The binder covers a largely helical face of an HTH hxlR-type domain-containing protein from Eubacteriales. Aromatic side chains occupy the middle of this face, with loops and polar or charged residues around them. All structures and binding effects described here are computational predictions, with no experimental measurements behind them.

Target sequence: MNKDLLEIKCNVGIANVVMQGKWKFAIIHFLSQKTMRFGELHRALPNIRQGYLTQKLRELENYGLVHREVYKEVPPRVEYSLTDIGREFLPVTQAMEKWGKKYNELLRETFEEKGSE

Starting minibinder, 81 residues: SDDDDDGEGGEEARQIADFKFMGLMFQAVKEAKKNGFTFDEEIDLAREITANWDDKMSAEEQEELLRKALRKVLEKRAAKQ

The binder's first helix lies across target Lys22, Trp23 and Phe25, while its second covers Phe30 and the stretch from Arg43 to Asn47. Every swap is made in the binder and judged against the working design, the best so far.

## Trial 1

With Asp18→Glu/Phe26→Met/Phe39→Leu/Glu60→Ala, the modelled interface improves. Glu18 still meets target Lys22 and also reaches Gly21. Met26 keeps target Phe25, Thr93 and Glu97 but gives up Gln94, and Leu39 inherits the phenylalanine's contacts with Phe30, Gln33, Lys34 and Met36. Position 60 makes no lasting contact, and binder Glu42 loses its hydrogen bond to target Gln33. Slimmer hydrophobic side chains may fit more easily, but no single swap can take the credit. This becomes the working design.

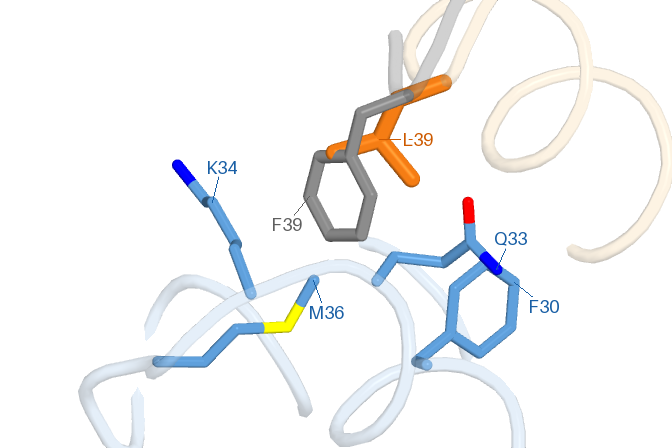
Phe39→Leu beside target Phe30, Gln33, Lys34 and Met36, with the old side chain gray, the new one orange and target residues blue. Only one of the repeated predictions is pictured each time, with dashes for its possible hydrogen bonds; a bond that most other predictions lack is treated as absent in the text.

## Trial 2

Glu42→Lys/Ile43→Gly is predicted to be very damaging. On the second helix, Glu42 hydrogen-bonds to target His29 and Ile43 rests against Phe30 and Ala44. The variant cannot be placed reliably, so its contacts are unknown. Lysine reverses the charge, while glycine removes a hydrophobic side chain and tends to loosen helices; either could be responsible.

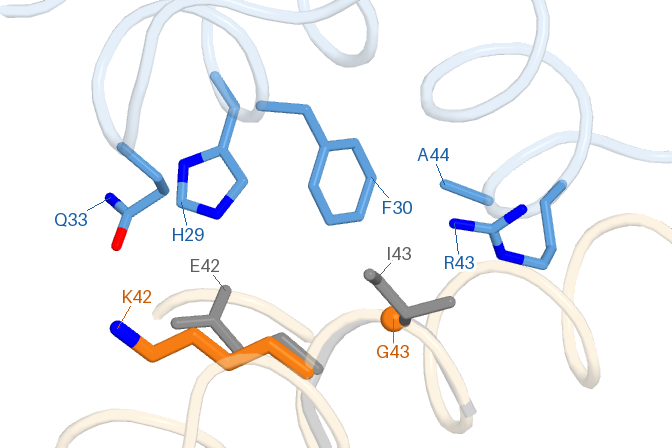
Glu42→Lys/Ile43→Gly overlaid on the earlier pose, near target His29, Phe30 and Ala44.

## Trial 3

Thr50→Ile/Ala51→Leu is expected to help. Ile50 retains the threonine's packing against target Trp23, Leu45 and Pro46, but loses its contact and backbone hydrogen bond with Asn47. Where Ala51 only grazed Asn47, Leu51 lies against Pro46. Covering this nonpolar patch plausibly outweighs the lost bond. Both swaps join the working design.

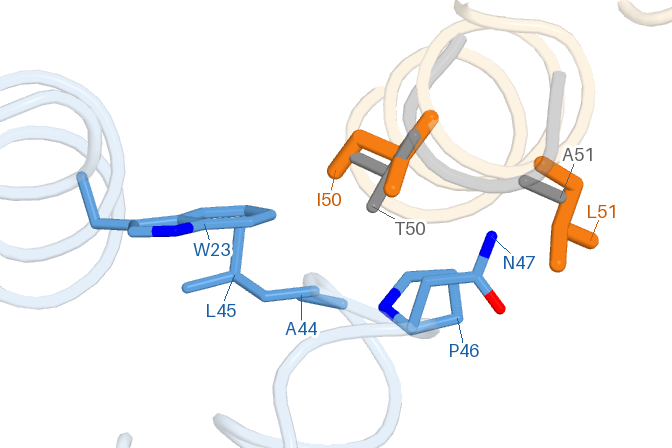
Thr50→Ile/Ala51→Leu with target Trp23, Leu45, Pro46 and Asn47.

## Trial 4

Gln27→Glu/Glu42→Gln is predicted to be tolerated, with essentially no change in rank. Gln42 keeps the hydrogen bond to target His29 and adds one to Gln33, suggesting that this site does not require a charge. Position 27, previously without steady contact, now puts a negative charge near target Glu97. The effects may cancel or both be small, and the working design stays.

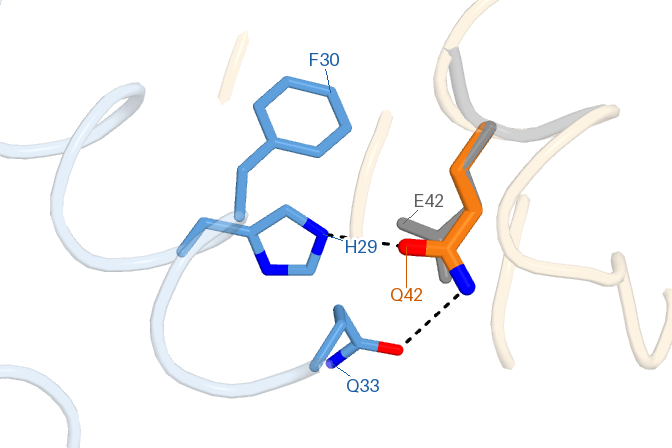
Glu42→Gln beside target His29, Phe30 and Gln33.

## Trial 5

Asp3→Asn/Phe21→Val ranks far lower. Position 3, near the N-terminus, stays off the target. Val21 still touches target Lys22 and Trp23, and binder Glu18 picks up Gly21, so the contact partners alone do not explain the drop. Valine probably covers much less of the tryptophan and lysine than a broad aromatic ring does.

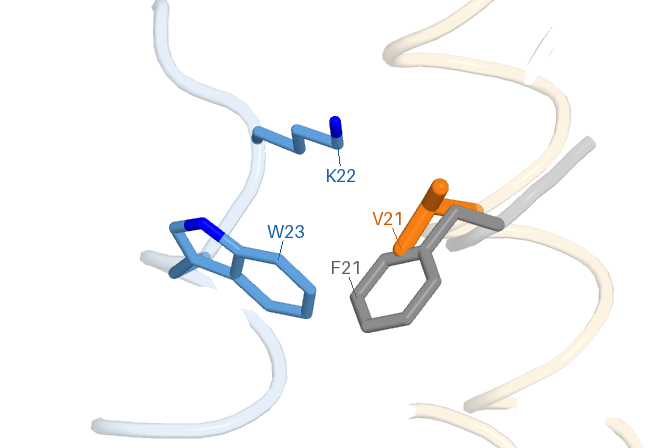
Phe21→Val against target Lys22 and Trp23.

## Trial 6

The modelled interface deteriorates sharply with Asp2→Glu/Glu18→Trp/Ile43→Leu/Ile50→Val, and no dependable pose emerges. Asp2 has no steady partner, but the other swaps all disturb contacts. Tryptophan replaces an acid beside target Lys22, leucine changes the branching against Phe30, Arg43 and Ala44, and valine shortens the side chain against Trp23. Their effects cannot be separated.

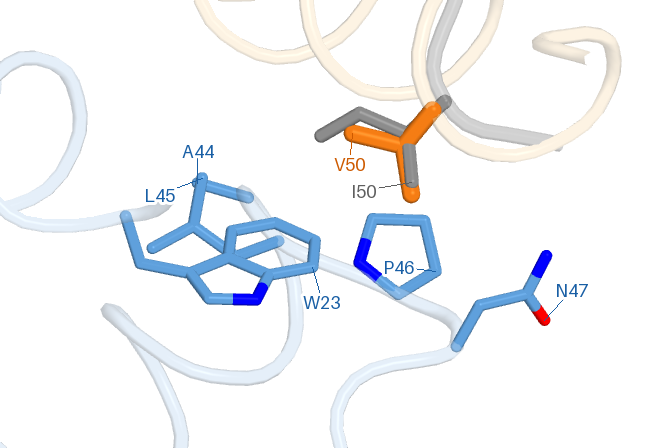
Ile50→Val superimposed on the earlier pose, with target Trp23, Leu45 and Pro46.

## Trial 7

Glu42→Leu/Ile43→Trp is expected to hurt badly. The binding arrangement becomes uncertain, leaving only chemistry to reason from. Leucine cannot form the glutamate's hydrogen bond to target His29, and tryptophan may be too large for the isoleucine's place between Phe30 and Ala44.

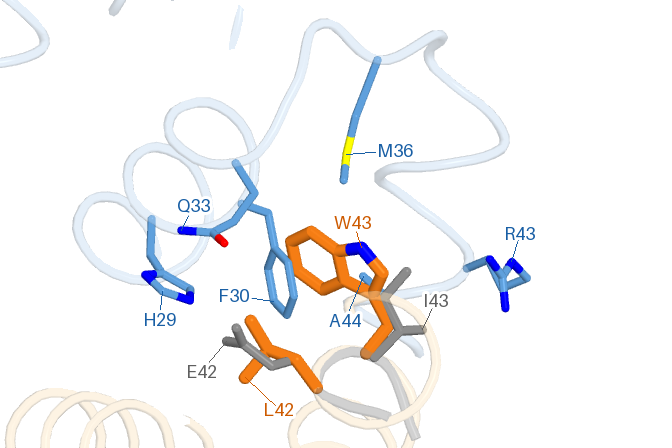
Glu42→Leu/Ile43→Trp laid over the earlier pose, near target His29, Phe30, Arg43 and Ala44.

## Trial 8

Phe21→Gln/Leu51→Val ranks much lower and yields no trustworthy pose. Glutamine replaces the ring against target Lys22 and Trp23 with a polar group, while valine offers less reach toward Pro46. Together with trial 5, this suggests that position 21 needs a large nonpolar surface, although neither trial changes it alone.

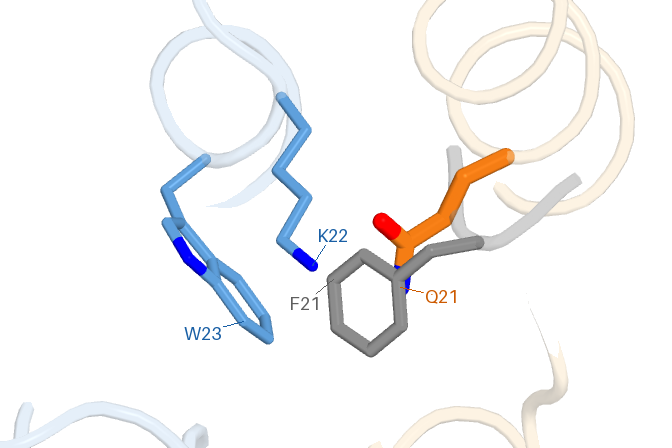
Phe21→Gln next to target Lys22 and Trp23.

## Trial 9

For Glu18→Gln/Met22→Trp/Met26→Leu/Arg47→Gln, the predicted damage is large, and the binder's placement is unresolved. In the working design, both methionines pack against target Phe25 and Thr93, where their flexibility may fit better than a bulky ring or a branched chain. The other swaps remove the negative charge beside target Lys22 and the arginine that hydrogen-bonds to the backbone of target Arg43. Any of these could matter.

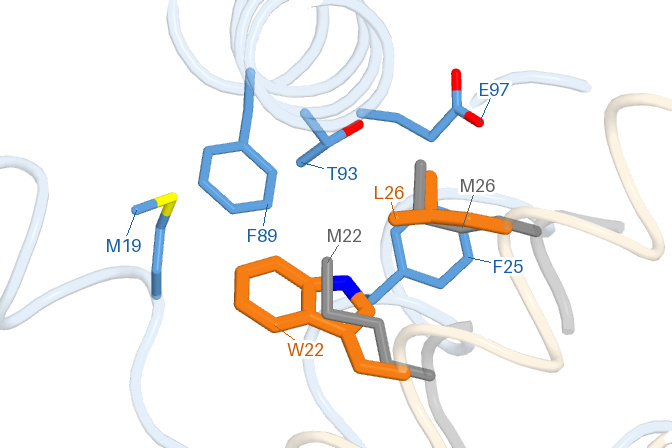
Met22→Trp/Met26→Leu with target Phe25, Thr93 and Glu97.

## Trial 10

Asp2→Glu/Lys33→Ala is expected to hurt. Neither residue at position 2 holds a steady contact, and binder Lys33, on the first helix, only brushes target Gln94, which alanine no longer does. So small a change in contacts does not readily explain the result.

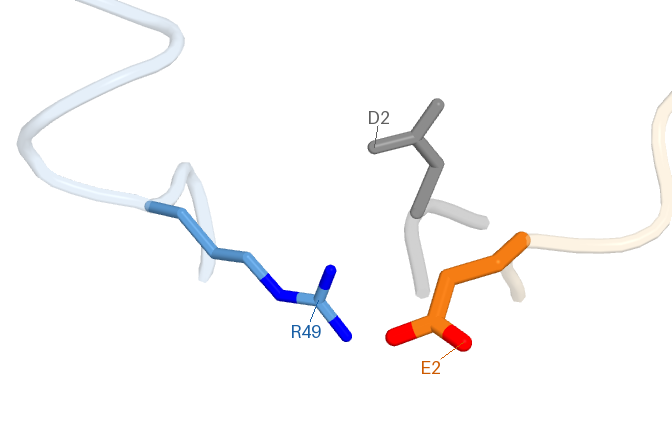
Asp2→Glu with target Arg49, the old binder superimposed on the new pose.

## Trial 11

Met22→Asn/Leu39→Phe/Glu42→Gln/Ile50→Thr ranks far lower. Asn22 keeps target Phe25, loses Thr93 and hydrogen-bonds to the backbone of Gly21, which binder Glu18 also touches. Phe39 meets the same partners as leucine, Gln42 adds a bond to target Gln33, and Thr50 recovers its backbone bond to Asn47. The extra hydrogen bonds do not rescue the variant, perhaps because positions 22 and 50 lose hydrophobic surface.

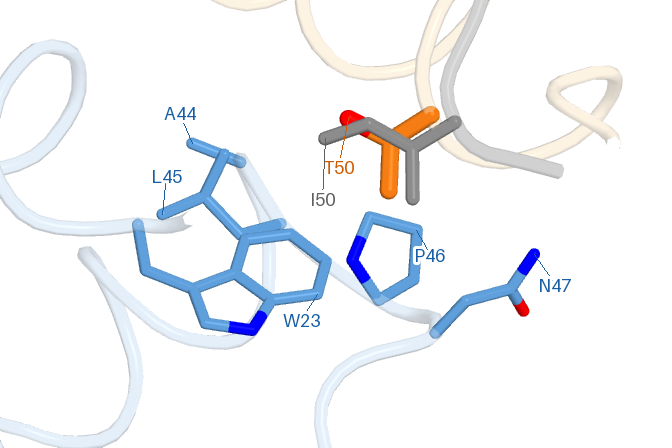
Ile50→Thr beside target Trp23, Leu45, Pro46 and Asn47.

## Trial 12

With Glu42→Asp/Ile43→Phe, the modelled interface deteriorates severely, and no reliable pose is found. Aspartate keeps the charge but may be too short to reach target His29. Phenylalanine, like tryptophan earlier, may crowd target Phe30, Arg43 and Ala44.

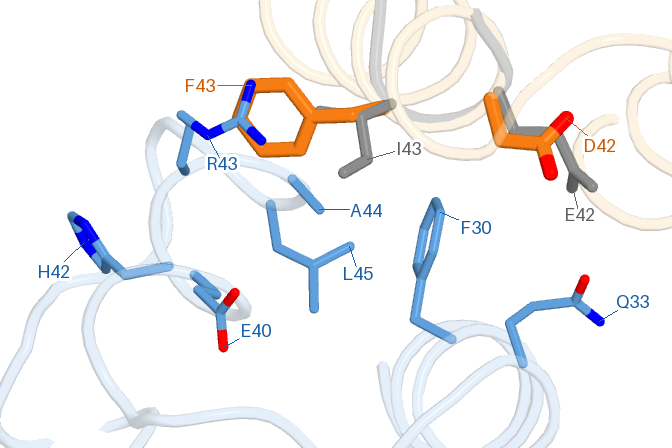
Glu42→Asp/Ile43→Phe overlaid on the earlier pose, with target Phe30, Arg43 and Ala44.

## Trial 13

Glu42→Arg/Asp55→Leu is predicted to be highly damaging. Arginine brings a long, positive side chain to the site facing target His29, and leucine cannot keep the salt bridge from the binder's loop to target Lys22. With no credible pose, it is unclear which change costs more.

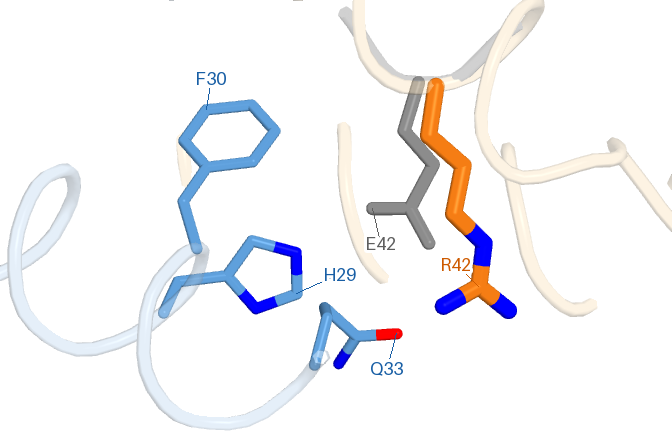
Glu42→Arg placed on the earlier pose, near target His29, Phe30 and Gln33.

## Trial 14

Val29→Ile/Glu42→Asn ranks much lower, and the binder's position is again in doubt. Binder Val29 sits against target Phe25 and His29, where an extra carbon might not fit. Asparagine shares glutamine's amide but is shorter, so it may miss the hydrogen bond to His29.

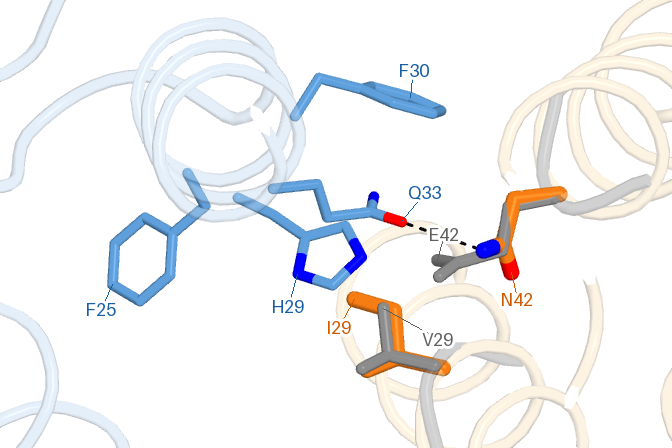
Val29→Ile/Glu42→Asn with target Phe25, His29, Phe30 and Gln33.

## Trial 15

Asp3→Tyr/Leu51→Ala is expected to hurt. Position 3 remains without a steady partner, while Ala51 gives up the leucine's packing on target Pro46 and merely skims Asn47. That loss is the likelier cause, and it suggests that Leu51 contributes to the gain in trial 3.

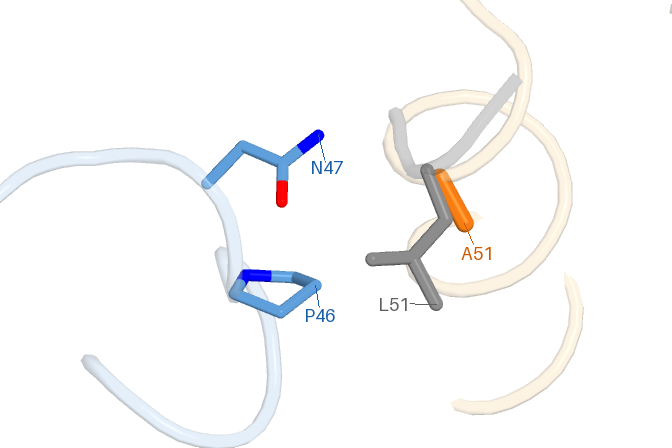
Leu51→Ala near target Pro46 and Asn47.

## Trial 16

Asp2→Glu/Leu39→Met/Ile43→Val/Asp55→Ser ranks far lower, with no convincing pose. Position 2 starts without a steady contact, and the swaps at 39 and 43 reshape hydrophobic side chains around target Phe30. Serine removes the charge that pairs with target Lys22. That salt bridge is also removed in trial 13, making it a suspect, though an unproven one.

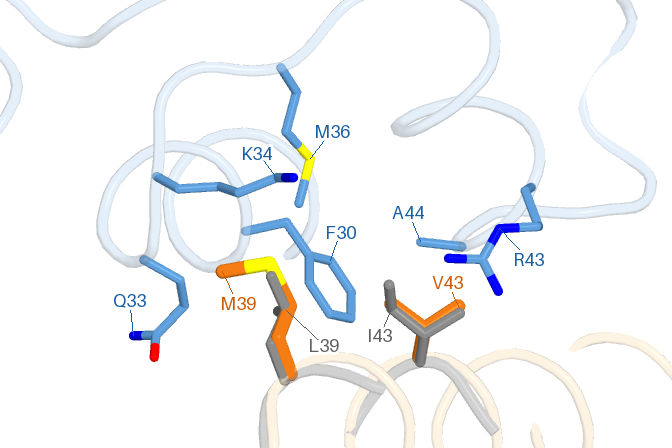
Leu39→Met/Ile43→Val laid onto the earlier pose, with target Phe30, Met36, Arg43 and Ala44.

## Trial 17

Ile43→Val/Ala46→Ser is predicted to be advantageous. Val43 keeps the isoleucine's contacts with target Phe30, Arg43 and Ala44. Ser46 stays against Phe30, as alanine did, and adds a hydrogen bond to the backbone of Ala44. Gaining a bond while preserving the packing may explain the improvement, though the swaps are not tried separately. Valine is evidently acceptable here, so it is unlikely to explain trial 16 alone. Both swaps are kept.

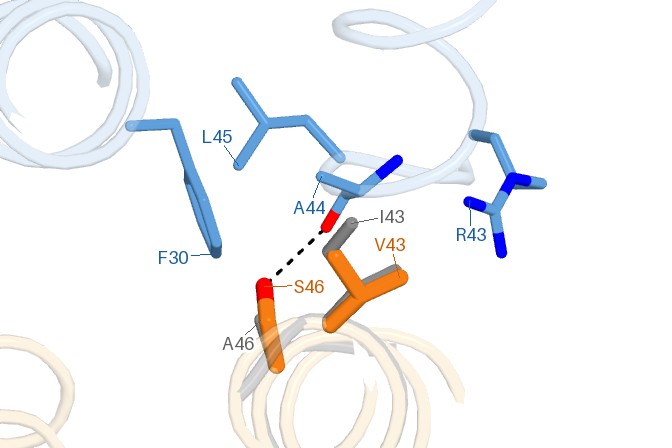
Ile43→Val/Ala46→Ser with target Phe30, Arg43, Ala44 and Leu45.

## What the predictions favor

The best design overall combines the swaps of trials 1, 3 and 17. It ranks far higher than the start, and its interface is predicted with confidence.

Final sequence: SDDDDDGEGGEEARQIAEFKFMGLMMQAVKEAKKNGFTLDEEVDLSREIILNWDDKMSAAEQEELLRKALRKVLEKRAAKQ

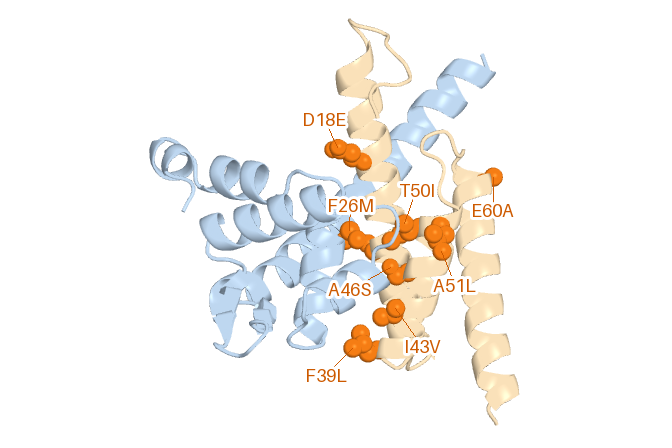
The final complex, with the target pale blue, the binder pale orange and side chains that differ from the start as orange spheres.

The predictions favor a hydrophobic center with closely fitted side chains, although every trial combines swaps and single-position preferences remain inferences. On the binder's first helix, aromatic Phe21 covers target Lys22 and Trp23, while methionines at 22, 25 and 26 and the compact Val29 surround target Phe25. On the second, Leu39, a β-branched valine or isoleucine at 43, and the small Ser46 fit around target Phe30. The larger aliphatic residues Ile50 and Leu51 cover the patch around target Pro46.

Polar contacts appear to depend on reach and placement. Binder position 42 suits glutamate or glutamine, long enough to bond to target His29. Binder Ser46 and Arg47 bond to the target backbone, acidic Glu18 and Asp55 flank target Lys22, and binder Lys30 forms a salt bridge with target Glu97, though it also lies near the like-charged Lys101.

The changes to avoid are those that recur in lower-ranked variants: replacing the ring at 21, putting aromatic bulk at 43, shrinking 50 or 51, making 42 shorter or positive, and removing the charge at 55. Added hydrogen bonds look most useful when the hydrophobic packing is preserved.